Designing a Minibinder Against an ArsR Family Transcriptional Regulator

Our target is an ArsR family transcriptional regulator.

Target sequence: METFPTPTGDEVLQMLAALGNPHRMRIVAALSEGRNYVSRLAREIGMSRPLLHMHLQRLEAAGLVTGTLELSEGGKAMKYFEVTPFVLHLTPETVADAARTLTDQDESKNETASTTKGAK

Starting minibinder: SAALREIMEILLQGYEEADDEDKKAYEGLFAKLKRGGKEYFRKMSAMDMDELERFIEKKMKKIEKELEQ

Co-folded model of the target and the binder:
Amino acid sequence: METFPTPTGDEVLQMLAALGNPHRMRIVAALSEGRNYVSRLAREIGMSRPLLHMHLQRLEAAGLVTGTLELSEGGKAMKYFEVTPFVLHLTPETVADAARTLTDQDESKNETASTTKGAK
Amino acid sequence: SAALREIMEILLQGYEEADDEDKKAYEGLFAKLKRGGKEYFRKMSAMDMDELERFIEKKMKKIEKELEQ
């Protein structure tokens, strides 16, 4: 069942930014094989836990994975992640359509590299 | 309100959720950032999220090499 709403340009940009990293692509691939918790996933991928947590949060903020807390037998919370199903259909036409809905980039993107001339 | 605040919140949340073994990896990272002091804070405050990810990745790889020795 699987009508996916057409994402806005900002949503397309967010999804592409999250997927535009080889580590995050590998994380999605690993989670496609089944839900997993952070320490086991980190060992399977060969990635440090803090770095993996950082990537998982970027993916979750983009809606590409979902984290769920579960309690272990010792009462500790363990966070599991799984893929949230998504489809992104990209052609020059769909990119052009998405671009029409971008919110204008006032200054949030420019503050890291440029002067703050357009801070308003 | 910088990307730095967001990434530190992410790291602290991960630390809170980690079991005792996993907490050690976070503690190593936090100690490294603390040793960098004001210079690291200044650099990281000017970074966006992508730059912060790469900075942290570089530090974690360095920590992993030090542990091998």

Every structure and every verdict on binding in this talk is computed from predicted models; nobody has measured any of it.

The first mutant is D19Y + A25N + E57S. Once these replacements are introduced, the predicted interaction between this binder and the target weakens greatly, so the starting design remains the incumbent. In that design, binder Asp19, in a loop, only grazes the target's Lys76. Ala25, on helix 2, rests against the target's Pro50, and Glu57, on helix 4, hydrogen-bonds to the target's His23 and lies against its Leu51. The mutant's pose is too uncertain to show what replaces these contacts, and the old ones alone don't explain so large a drop.

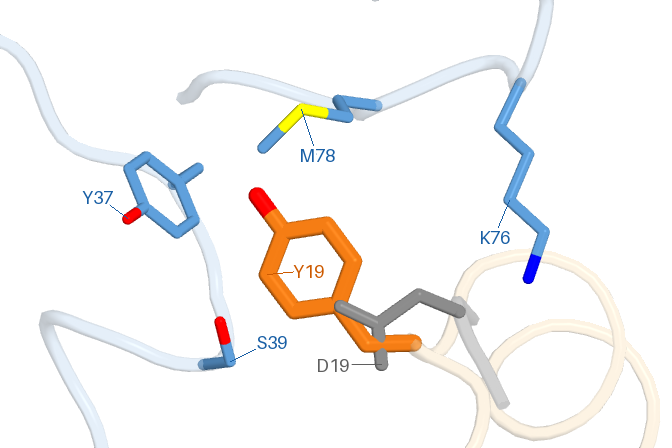
D19Y laid onto the earlier design's pose, old side chain gray, new one orange, and target residues Tyr37, Ser39, Lys76 and Met78 blue. Here and below, any dashes link polar atoms that lie close in one sampled model; only those that persist from model to model count as bonds in the text.

Next comes A25I + D50S + E57R. Relative to the incumbent, this mutant probably binds far worse, and it is set aside. Binder Asp50, on helix 4, forms a salt bridge with the target's Arg58 in the incumbent. Serine has no charge to offer that arginine, which may be part of the trouble. Ala25 and Glu57 also change, though, and the new pose is unreliable, so the blame can't be divided.

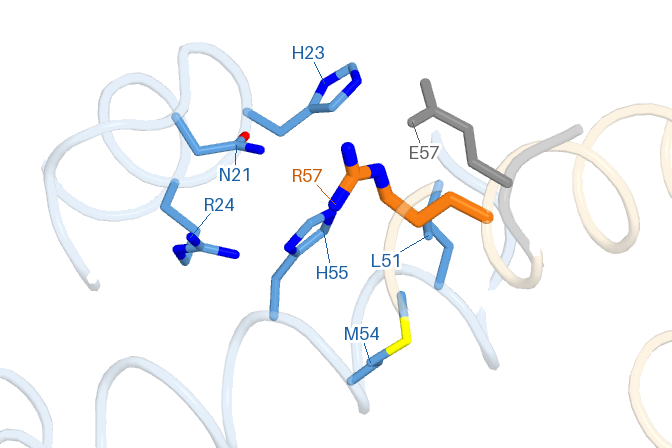
E57R laid onto the earlier design's pose, near the target's His23, Arg24, Leu51 and Met54.

The following mutant is E17D + Y26W + E57K. It seems to diminish affinity in the model, plainly though not drastically, and the incumbent holds. Binder Glu17, on helix 1, leans on the target's Leu69, while Tyr26, on helix 2, covers the target's Arg49 and Pro50. At position 57, lysine swaps a negative charge for a positive one close to the target's Arg24, and that probably doesn't help. With three replacements and no dependable new pose, this remains a suspicion.

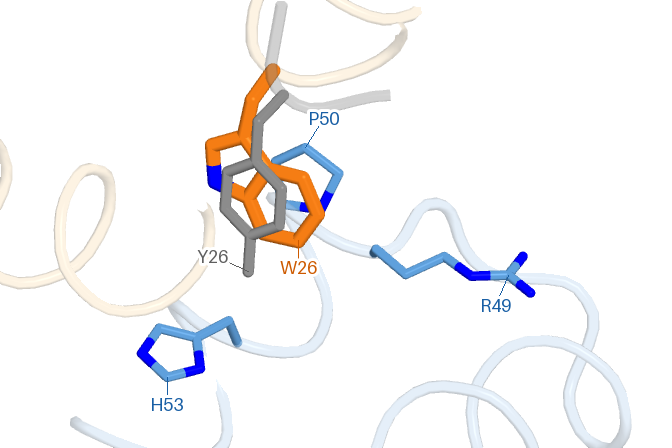
Y26W in close-up, with the target's Arg49, Pro50 and His53.

Now D22R + E53D. Once this pair is introduced, the modelled interaction between binder and target weakens greatly, and the incumbent is unchanged. Binder Asp22, on helix 2, pairs with the target's Arg49. Glu53, on helix 4, bridges the target's Arg24 and Arg58 and also touches Met54. D22R sets arginine against arginine, so repulsion is a likely contributor. E53D keeps the charge on a shorter side chain, but its own effect is hidden, because the new contacts are not reliably predicted.

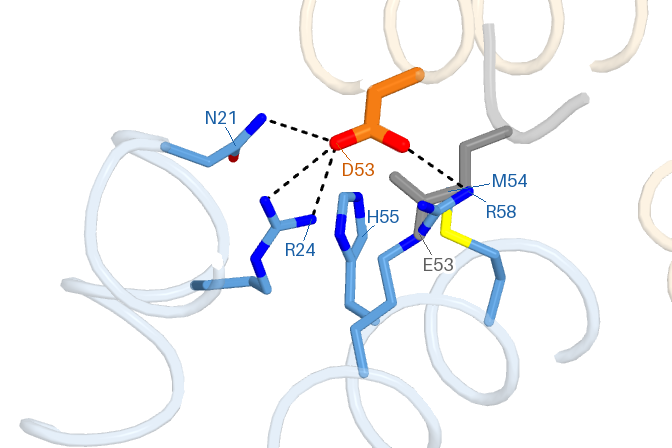
E53D in close-up, with the target's Arg24, Met54, His55 and Arg58.

The next mutant, E57D + E64R, works entirely on helix 4. Relative to the incumbent, it probably binds far worse, and it goes no further. Glu57 has the His23 and Leu51 contacts we have met; Glu64 makes only a marginal contact with the target's Ser48. Aspartate preserves the charge at 57 but is shorter. Arginine at 64 reverses the charge near a target surface that already carries Arg49, which may be unfavorable. The model gives no trustworthy new contacts to settle the matter.

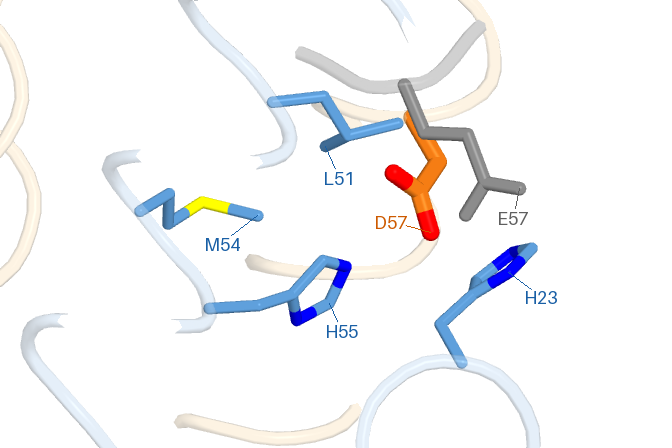
E57D in close-up, with the target's His23, Leu51, Met54 and His55.

A3P + F41Q changes helix 1 and helix 3. This mutant seems to leave affinity intact, by prediction, and the incumbent is kept. Neither binder residue has a lasting contact with the target, before or after. Replacing an alanine with proline, or a greasy phenylalanine with polar glutamine, therefore alters little that the target can feel directly.

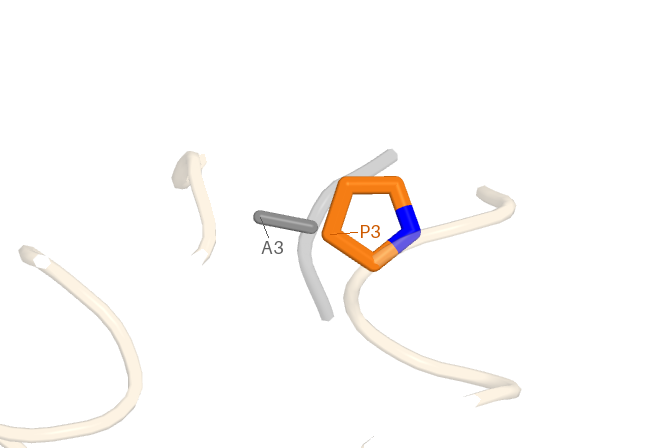
A3P in close-up, where no target residue is close enough to be drawn.

G14R + Y26F + E64K follows. Once it is introduced, the predicted interaction between binder and target weakens, and the incumbent stays. Binder Gly14, on helix 1, sits just within reach of the target's His53. Arginine is far larger than glycine, so crowding there is a reasonable guess. Y26F removes only a hydroxyl from the residue covering Arg49 and Pro50, and E64K reverses a charge at the edge. The uncertain pose leaves all three under suspicion.

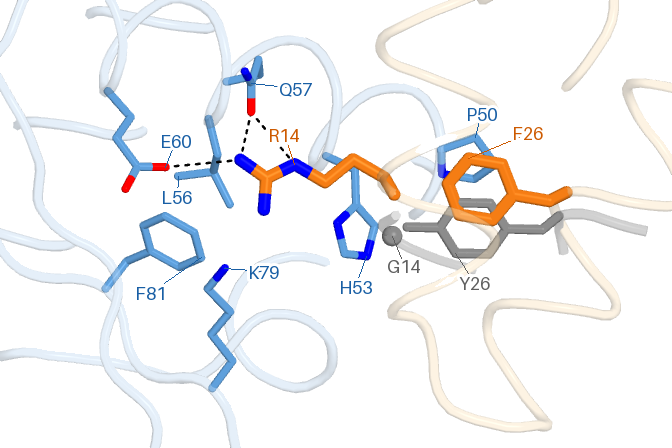
G14R and Y26F in close-up, with the target's Pro50, His53, Gln57 and Lys79 among the residues drawn.

The next mutant is Y26M + M47F. Relative to the incumbent, it probably binds far worse, and it is dropped. Binder Met47 lies in a loop without a steady target contact, whereas Tyr26 sits directly over the target's Arg49 and Pro50. Methionine is greasy, but has neither tyrosine's ring nor its hydroxyl, so it may be a poorer partner for that pair. M47F was changed alongside it, so the case against Y26M is suggestive only.

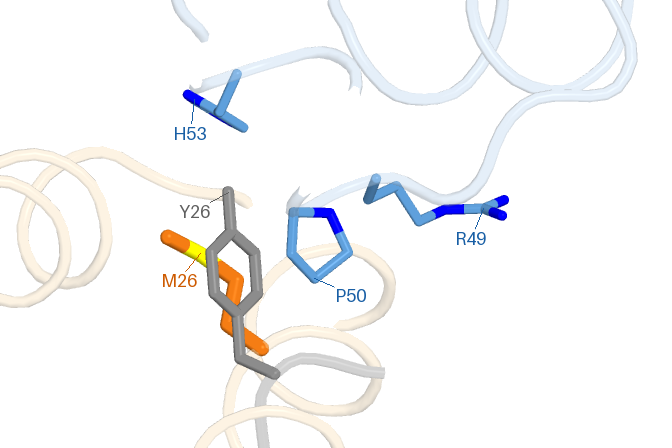
Y26M laid onto the earlier design's pose, with the target's Arg49, Pro50 and His53.

I7L + E53L comes next. This mutant seems to diminish affinity, according to the model, and the incumbent survives. Binder Ile7, on helix 1, packs against the target's Met54, and leucine is a close relative in size and greasiness. E53L is the more drastic swap: it removes the negative charge that faces the target's Arg24 and Arg58. That loss is the likelier cause, though the two replacements are never separated.

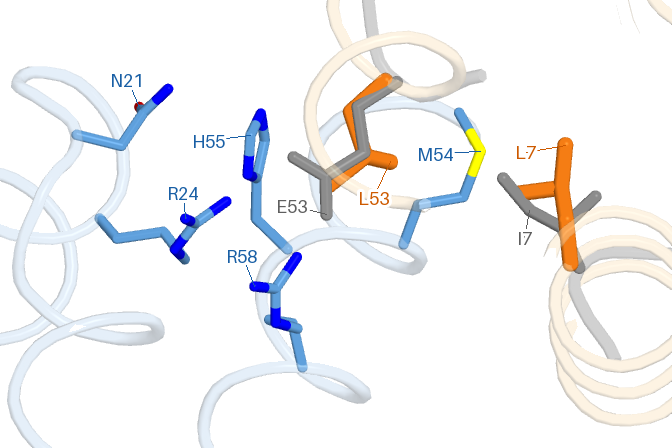
E53L and I7L in close-up, with the target's Arg24, Met54, His55 and Arg58.

Consider A46G + I56H. Once introduced, it greatly weakens the predicted interaction between binder and target, and the incumbent stands. Binder Ile56, on helix 4, rests on the target's Met54. Histidine is more polar, so it probably suits that greasy neighbor less well. Ala46, on helix 3, has no steady target contact, yet its replacement could still matter to the binder's own fold. The pose can't tell us which.

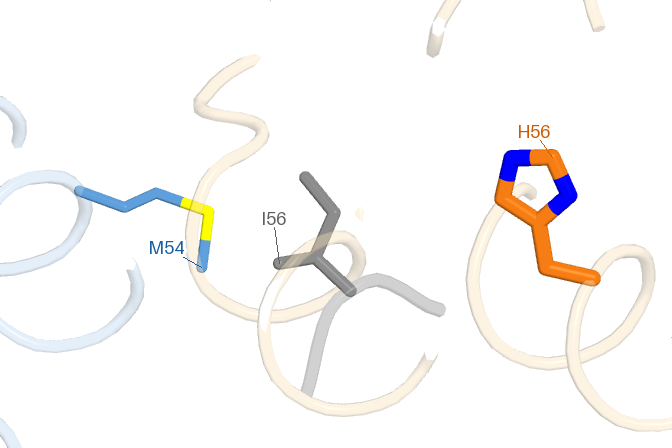
I56H laid onto the earlier design's pose, with the target's Met54.

Next is E17L + L29H + E53A. Relative to the incumbent, it probably binds far worse, and it is not carried forward. Binder Leu29, on helix 2, packs on the target's Pro50, and histidine is a more polar substitute. Glu17 has its contact with Leu69. E53A again strips away the acid that faces Arg24 and Arg58, and the missing charge is a plausible reason for the drop. No individual replacement can be convicted.

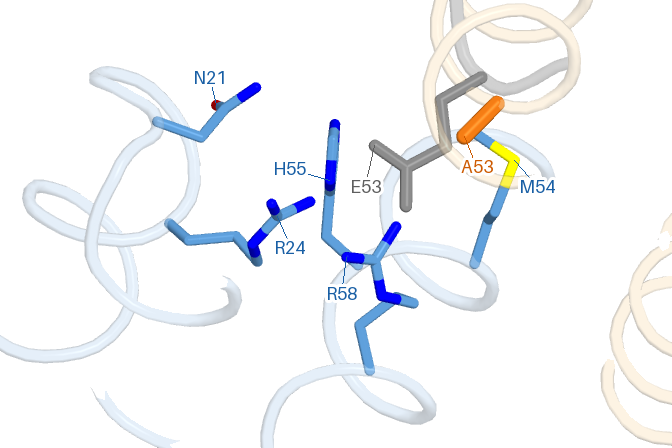
E53A laid onto the earlier design's pose, with the target's Arg24, Met54, His55 and Arg58.

Now A25E + K58E. This mutant seems to enhance affinity, by a plain margin in the prediction, and it becomes the new incumbent. Glu25 still packs on the target's Pro50, as alanine did, and its side chain now hydrogen-bonds to the backbone of Arg49. An acid beside that arginine makes chemical sense. Residue 58, on helix 4, has no steady target contact either way, and binder Met49 loses its packing on Arg58. The contacts favor A25E as the source of the gain, but K58E could contribute.

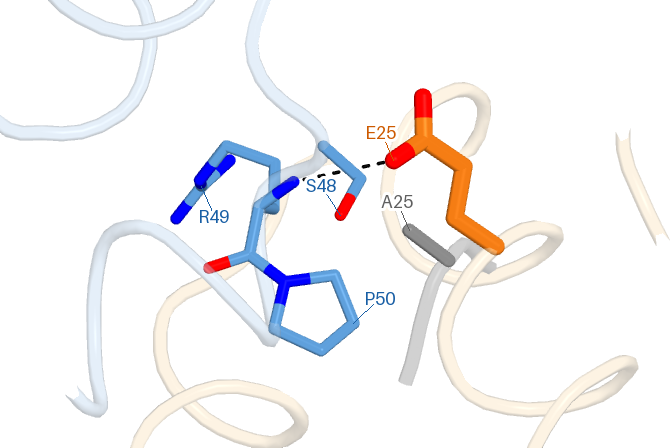
A25E in close-up, with the target's Ser48, Arg49 and Pro50.

Onto that incumbent go E17A + Y26D + L29T. Once these are introduced, the modelled interaction between binder and target weakens, so the incumbent remains. Asp26 does form a salt bridge with the target's Arg49, but tyrosine's packing on Arg49 and Pro50 is gone. Thr29 loses Leu29's contact with Pro50, and Ala17 gives up only a faint touch on His53 and Lys79. Glu25 also loses its hydrogen bond to Arg49's backbone, and Ile56 its packing on Met54. New hydrogen bonds appear from Gly14's backbone to His53, from Glu57 to His55 and from Glu64 to Ser48. Lost greasy packing probably outweighs these gains.

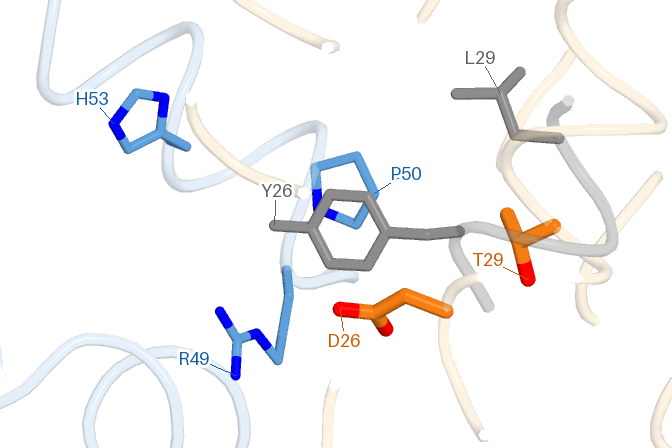
Y26D and L29T in close-up, with the target's Arg49, Pro50 and His53.

The next mutant is D19P + K32E + I56L. Relative to the incumbent, it probably binds far better, and it takes over as incumbent. Pro19 merely brushes the target's Ser39, Glu32 on helix 2 has no steady contact, and Leu56 touches Leu51 and Met54 only lightly. The clearer gains lie elsewhere: Glu25 now forms a salt bridge with Arg49, Gly14's backbone hydrogen-bonds to His53, and binder Met60 packs on Leu51. The added charge pairing may help, but no single replacement can claim the result.

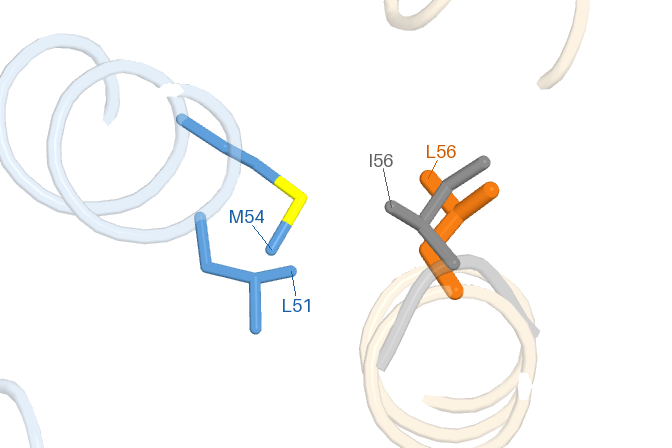
I56L in close-up, with the target's Leu51 and Met54.

L11R + Q13D + D50E is tried on this new incumbent. It seems to diminish affinity severely, in the model's estimate, and is rejected. Binder Leu11, on helix 1, packs on the target's Pro50; arginine there makes no steady contact. Glu50 keeps its negative charge yet loses the salt bridge to Arg58, while Asp13 still only skims His53 and Gln57. Ile7 and Ile10 lose contacts, although Glu6, Ile10 and Leu29 pick up new packing. Placing a charged side chain where a greasy one sat is a likely problem, but not a proven one.

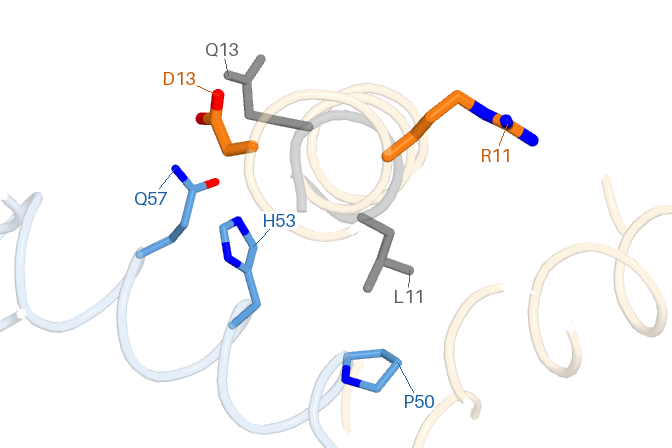
Q13D and L11R in close-up, with the target's Pro50, His53 and Gln57.

Then comes A2S + K43A + E57A. Once it is introduced, the predicted interaction between binder and target persists essentially unaltered, and the incumbent is retained. Positions 2 and 43 have no steady target contact before or after. Ala57 loses the hydrogen bond and packing to the target's His23 but still packs on Leu51. That hydrogen bond may therefore matter less than it looks, unless another replacement compensates.

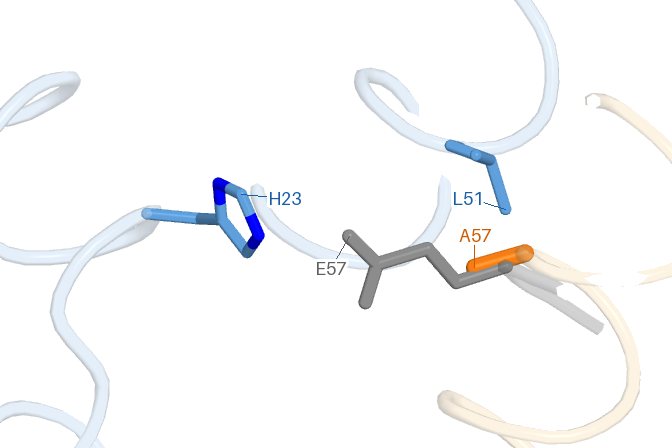
E57A in close-up, with the target's His23 and Leu51.

E39A + I63V touches helix 3 and helix 4. Relative to the incumbent, this mutant probably binds about the same, so the incumbent is kept. Neither position has a steady target contact before or after, which fits the quiet result.

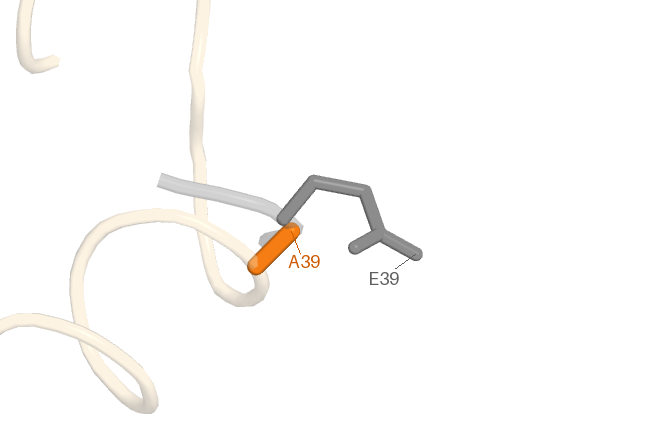
E39A in close-up, where no target residue is close enough to be drawn.

That leaves the incumbent carrying D19P + A25E + K32E + I56L + K58E as the best design overall, predicted to bind far better than the start.

Best design: SAALREIMEILLQGYEEAPDEDKKEYEGLFAELKRGGKEYFRKMSAMDMDELERFLEEKMKKIEKELEQ

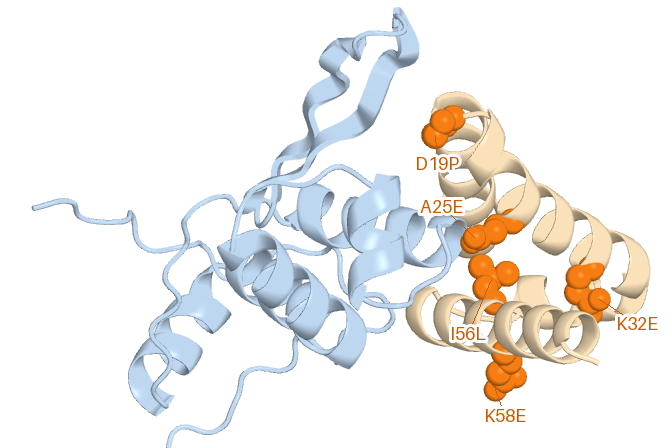
The whole complex, target pale blue and binder pale orange, with the side chains that differ from the start as orange spheres.

So what does this target want from a binder? The predictions favor acids facing its arginines: Asp22 and Glu25 toward Arg49, Asp50 toward Arg58, and Glu53 toward Arg24 and Arg58. Length may matter too, since E53D and D50E both appear in much weaker mutants, though never alone. Between those charges, the model favors greasy side chains: Ile7 near Met54, Leu11 on Pro50, and Met60 on Leu51. Tyr26 deserves special care, because tryptophan, phenylalanine, methionine and aspartate all arrive in weaker mutants, always with company. At position 14, a small glycine looks the safer choice.

What should we avoid? Chiefly, new positive charge at the interface: arginine or lysine at 11, 14, 22, 57 or 64 appears only in mutants predicted to be weaker. Position 57 itself seems to tolerate alanine, so its hydrogen bond is probably not indispensable. Away from the contacts, positions 2, 3, 39, 41, 43 and 63 look forgiving to the replacements tried here. Since most replacements came in groups, these are leads to test one at a time, not settled rules.